Client: Which surface does the binder cover? The target is a pentapeptide repeat-containing protein from an unclassified Nostoc, possibly just one domain, and the binder is an antibody Fv.

Target: MDAEELLRRYAAGERDFTRVDLEGSNLSGSNLSGSNLSRAQLAWVNLGGADLTGADLTGNLMDNTLYCNTTLPDGAIIVEATYFD

Starting Fv: VH: EVQLQESGPSLVKPSQTLSLTCSVTGDSITSKSWSWIRKFPGNKLEYMGYINRRGRSSYHPSLKSRISITRDTSKNQHYLQLSSVTTEDTATYYCANGHLTYWGEGTLVTVSA VL: DIVLTQSPATLSVTPGDSVSLSCRASQSVRKYLHWYQQKSHESPRLLIKYASKLESGIPSRFSGSGSGTDFTLSINSVETEDFGMYFCQQRNTAQITFGGGTKLEIK

Consultant: It covers strands and loops around W44 and N64, with acidic E23, D63 and D85 facing the heavy chain, and N46, L66 and C68 facing the light. H: and L: mark those chains, numbered sequentially; unprefixed residues are the target's. Structures and outcomes are computed rather than measured, with each mutation judged by how a model rates the interface.

Client: What do H:K32R and L:Y32F do together?

Consultant: They give a better predicted binder, now the best design so far. In CDR-L1, L:F32 sheds the hydroxyl, keeps N46, L66 and C68, and adds Y67. In CDR-H1, H:K32 lay against D85, whereas the arginine has no steady partner here. Neither mutation can be credited alone.

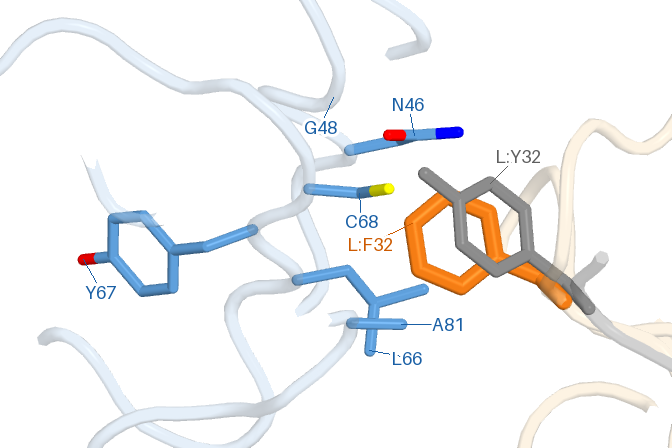
L:Y32F near N46, L66, Y67 and C68, with the old side chain gray, the new one orange and target residues blue. The close-ups each come from a single predicted structure, whose polar contacts are dashed; the discussion ignores those that don't recur across predictions.

Client: And H:S33T?

Consultant: Predicted binding is far weaker, so serine stays. It rests against W44 and hydrogen bonds to W44 and D63; with threonine, the complex cannot be placed reliably. The extra methyl may crowd a snug polar site.

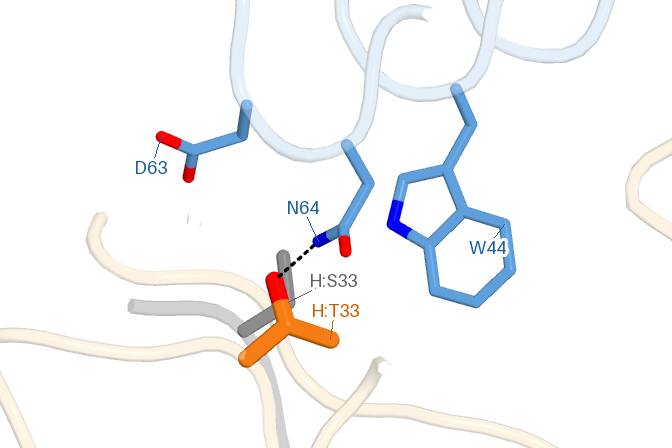
H:S33T with W44, D63 and N64.

Client: What about L:K31P?

Consultant: This is predicted to boost binding greatly, and it carries forward. The lysine only grazed C68 and A81, while proline sits against C68, though L:I96 loses contact with W44. Proline may also stiffen CDR-L1 in a useful shape.

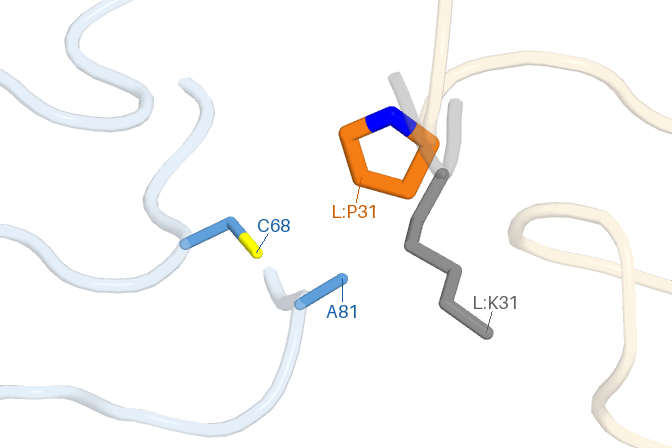
L:K31P with C68 and A81.

Client: How does H:T101D fare?

Consultant: It is superior by the score and becomes the best design so far. The CDR-H3 threonine had no consistent contact. Aspartate hydrogen bonds to Y83, whose hydroxyl is a natural partner for a carboxylate, and H:H99 gains contact with L66.

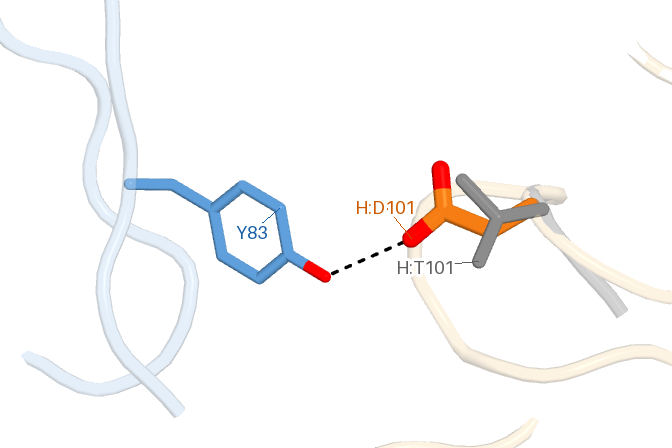
H:T101D with Y83.

Client: Suppose we add H:R32W and L:N92R?

Consultant: The result is a much poorer predicted binder, with no trustworthy pose, and is dropped. By this stage H:R32 forms a salt bridge with D85, which tryptophan cannot make, and L:N92 hydrogen bonds to N46. Disturbing either could be responsible.

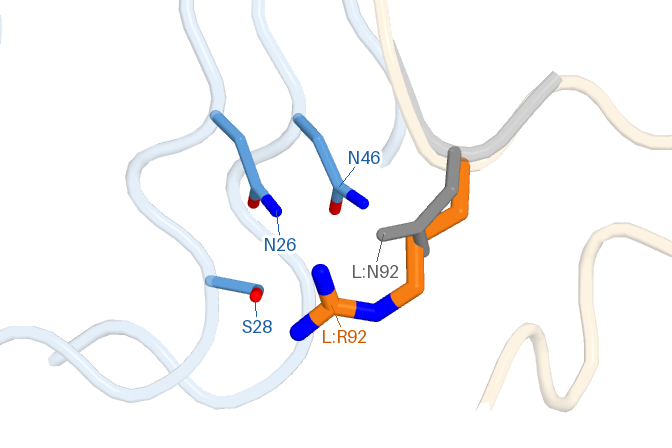
L:N92R laid onto the earlier design's pose, with N26, S28 and N46.

Client: What happens with H:Y50H and H:D101E?

Consultant: Predicted binding is essentially unchanged, so neither is adopted. In CDR-H2, histidine stays against W44 but hydrogen bonds to it instead of E23. Glutamate preserves the bond to Y83 and also lies against it. Both retain a polar link, which may explain the tolerance.

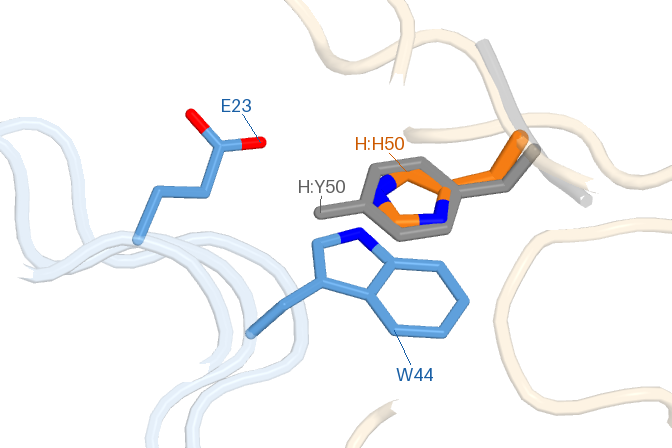
H:Y50H with E23 and W44.

Client: And H:S31V with L:Y50W?

Consultant: The pair is inferior by the score and is set aside. H:V31 only brushes D85, as serine did. In CDR-L2, tryptophan keeps A81 and T82, adds L66 and Y83, and bonds to the A81 backbone. However, H:H99 loses L66, L:P31 loses A81 and L:T93 loses N26, so the larger ring may gain at its neighbours' expense.

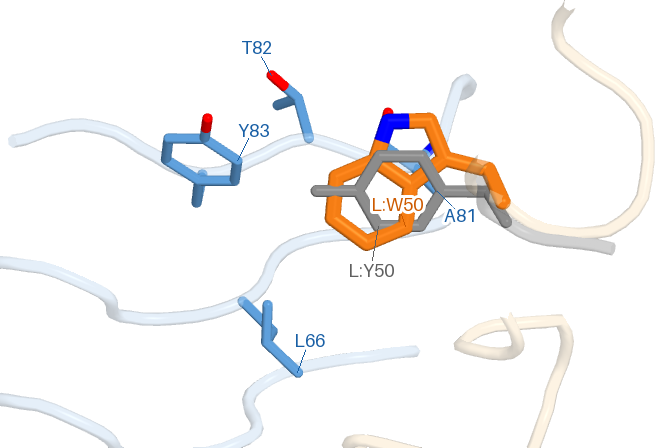
L:Y50W with L66, A81, T82 and Y83.

Client: How about L:F32W?

Consultant: The prediction hardly moves, and phenylalanine stays. It touches N46 and L66, while tryptophan spreads over L66, Y67, C68 and A81 but leaves N46. This patch seems to accept several aromatics without rewarding size.

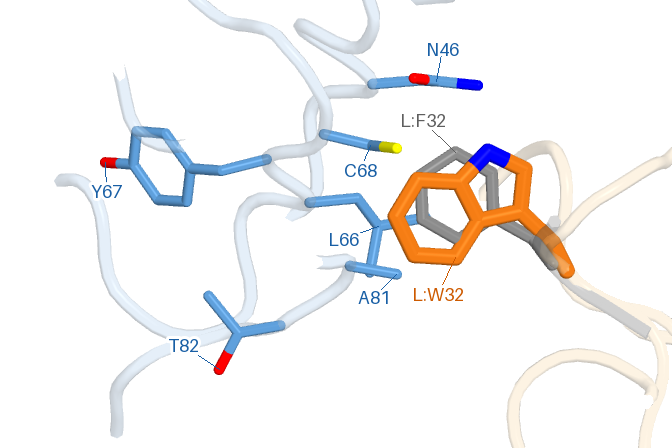
L:F32W with N46, L66, Y67, C68 and A81.

Client: What does H:H99R do?

Consultant: It is predicted to diminish binding sharply and is discarded. The CDR-H3 histidine fits against N64, L66 and Y83, bonding to both the backbone and side chain of N64. Arginine engages only Y83, and H:D101 loses its bond there. A compact polar ring probably suits this spot better than a long cation.

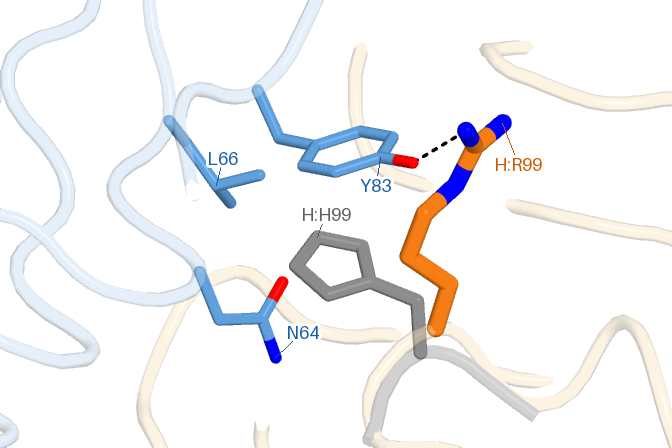
H:H99R with N64, L66 and Y83.

Client: What about combining H:N52S, L:R91V, L:N92F and L:I96Y?

Consultant: Predicted binding is stronger, and all four enter the best design so far. In CDR-L3, L:V91 gives up arginine's contact with W44 and bond to the N64 backbone. L:Y96 seems to take over, lying against W44, which isoleucine only skimmed, and bonding to N64. L:F92 loses a side-chain bond to N46 but rests on N26, with its backbone bonding to both. H:S52 gives up asparagine's bond to E23. Their separate contributions are unresolved.

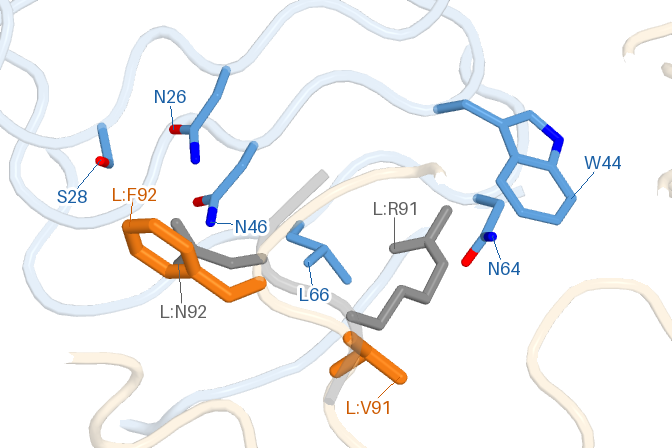
L:N92F and L:R91V with N26, W44, N46, N64 and L66.

Client: And H:R56K, H:G98E, L:P31G and L:V91M?

Consultant: That design is far inferior by the score and goes no further. H:K56 keeps arginine's salt bridge to D21 but not to E23. H:E98 puts a negative charge near D63 and D85, where glycine had none. L:G31 loses a slight touch on C68, while L:M91 presses closer to L66. Repulsion is a plausible culprit, though it is not isolated.

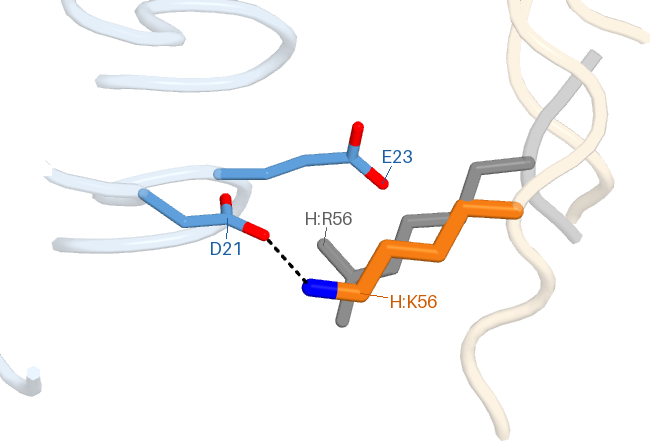
H:R56K with D21 and E23.

Client: How do H:R32Y, H:S33A, H:S52R and L:F32L fare?

Consultant: Predicted binding is much weaker, with no dependable pose, so none is kept. The mutations remove the charge paired with D85, the serine hydroxyl by W44 and D63, and the ring against N46, L66 and C68. They also add bulk near E23 and D63. Any of these could matter.

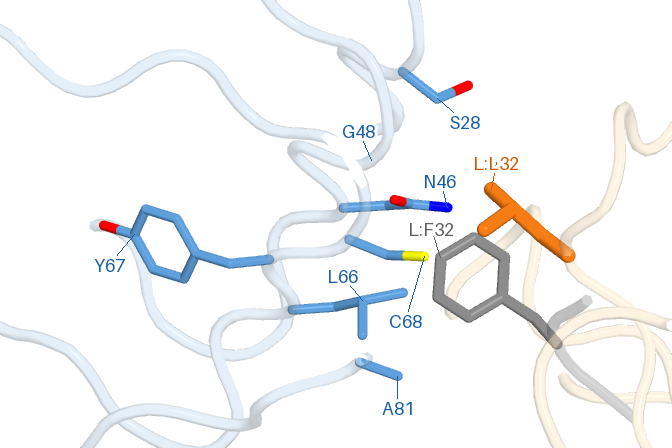
L:F32L with N46, L66 and C68.

Client: What about L:Y96F alone?

Consultant: It makes a much poorer predicted binder, so tyrosine remains. Phenylalanine still meets W44 but cannot hydrogen bond to N64, and H:Y47 and L:A94 both lose W44. In this remodelled loop, the hydroxyl appears to anchor the ring and the packing around it.

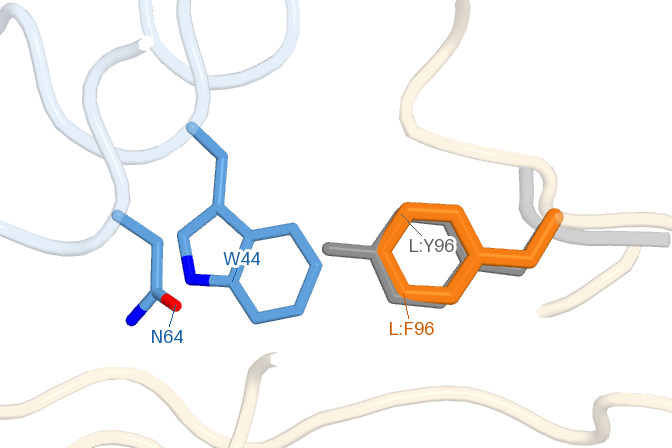
L:Y96F with W44 and N64.

Client: And H:R32N with H:S52T?

Consultant: Together they are predicted to diminish binding severely, and are not retained. No reliable pose emerges. Neutral asparagine cannot replace the D85 salt bridge, and threonine adds a branch where serine just skirted E23 and D63, but the blame cannot be divided.

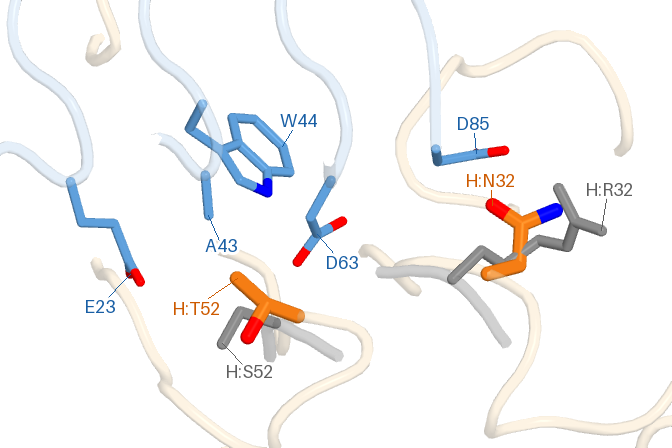
H:S52T and H:R32N laid onto the earlier design's pose, with E23, W44, D63 and D85.

Client: What comes of H:S52T, H:H99R, L:Q95P and L:Y96L?

Consultant: Predicted binding is far weaker, and the best design so far stands. H:R99 again abandons N64 for Y83, while L:L96 loses the N64 bond and scarcely reaches W44. H:T52 makes only glancing contacts, and L:95 has no steady partner before or after. Losing both N64 bonds is a likely cause, consistent with the single mutations at those positions.

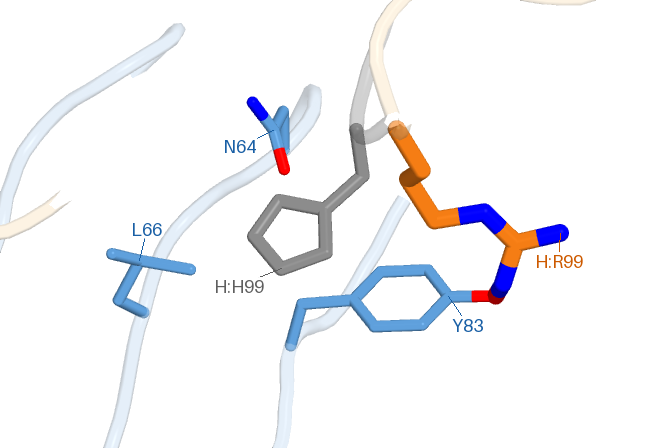
H:H99R with N64, L66 and Y83.

Client: How does H:Y50F do?

Consultant: It is a poorer predicted binder and is left out. The ring stays on W44 but loses E23, hydrogen bond included, and the links from H:R32 to D85 and H:D101 to Y83 also go. Since histidine was tolerated in an earlier pair, a ring that can hydrogen bond seems preferable here.

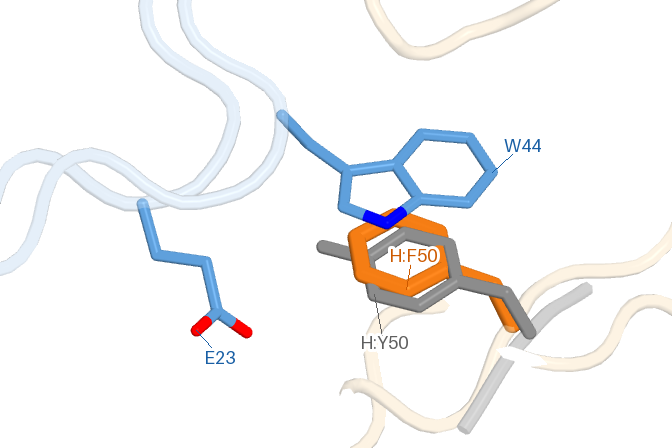
H:Y50F with E23 and W44.

Client: And H:R53K, H:H99Q, L:F92N and L:Y96L?

Consultant: This set is inferior by the score and is not adopted. H:K53 keeps arginine's contacts with L61, M62 and D63 and adds D85. L:N92 regains its side-chain bond to N46 but leaves N26. H:Q99 and L:L96 still pack against the target, yet neither bonds to N64, which may explain the decline even though H:S33 now does.

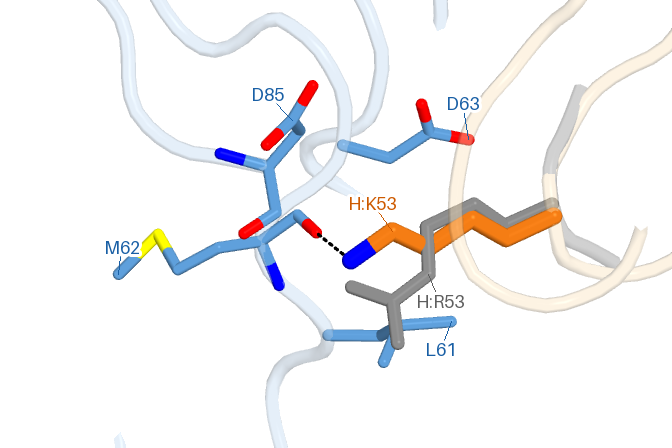
H:R53K with L61, M62, D63 and D85.

Client: Which design is best overall?

Consultant: The one carrying H:K32R, H:N52S, H:T101D, L:K31P, L:Y32F, L:R91V, L:N92F and L:I96Y. It is a far better predicted binder than the start, with a confidently modelled interface.

Final Fv: VH: EVQLQESGPSLVKPSQTLSLTCSVTGDSITSRSWSWIRKFPGNKLEYMGYISRRGRSSYHPSLKSRISITRDTSKNQHYLQLSSVTTEDTATYYCANGHLDYWGEGTLVTVSA VL: DIVLTQSPATLSVTPGDSVSLSCRASQSVRPFLHWYQQKSHESPRLLIKYASKLESGIPSRFSGSGSGTDFTLSINSVETEDFGMYFCQQVFTAQYTFGGGTKLEIK

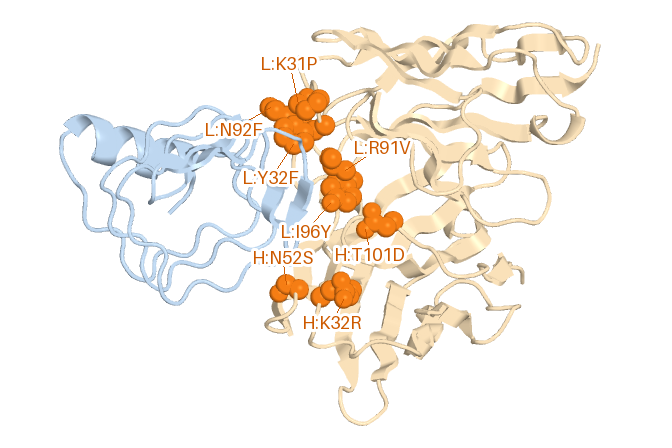
The whole final complex, with the target pale blue, the binder pale orange and side chains that differ from the start as orange spheres.

Client: So what does this target want from a binder?

Consultant: The predictions favor aromatic packing around W44, secured by hydrogen bonds: tyrosine at L:96 reaching N64, tyrosine at H:50 reaching E23, and a small serine at H:33 reaching D63. They favor histidine at H:99 for N64 and a carboxylate at H:101 for Y83. Toward the L66 and C68 patch, they favor proline at L:31 and an aromatic at L:32, while the L:92 backbone holds N26 and N46.

Arginines at H:32, H:54 and H:56 complement D85, D21 and E23, though no single mutation tests them. The predictions argue against removing the hydroxyls at L:96 and H:50, branching at H:33, arginine at H:99 and, less certainly, an acid at H:98. Enlarging the rings at L:32 and L:50 brings no predicted gain in the designs tried.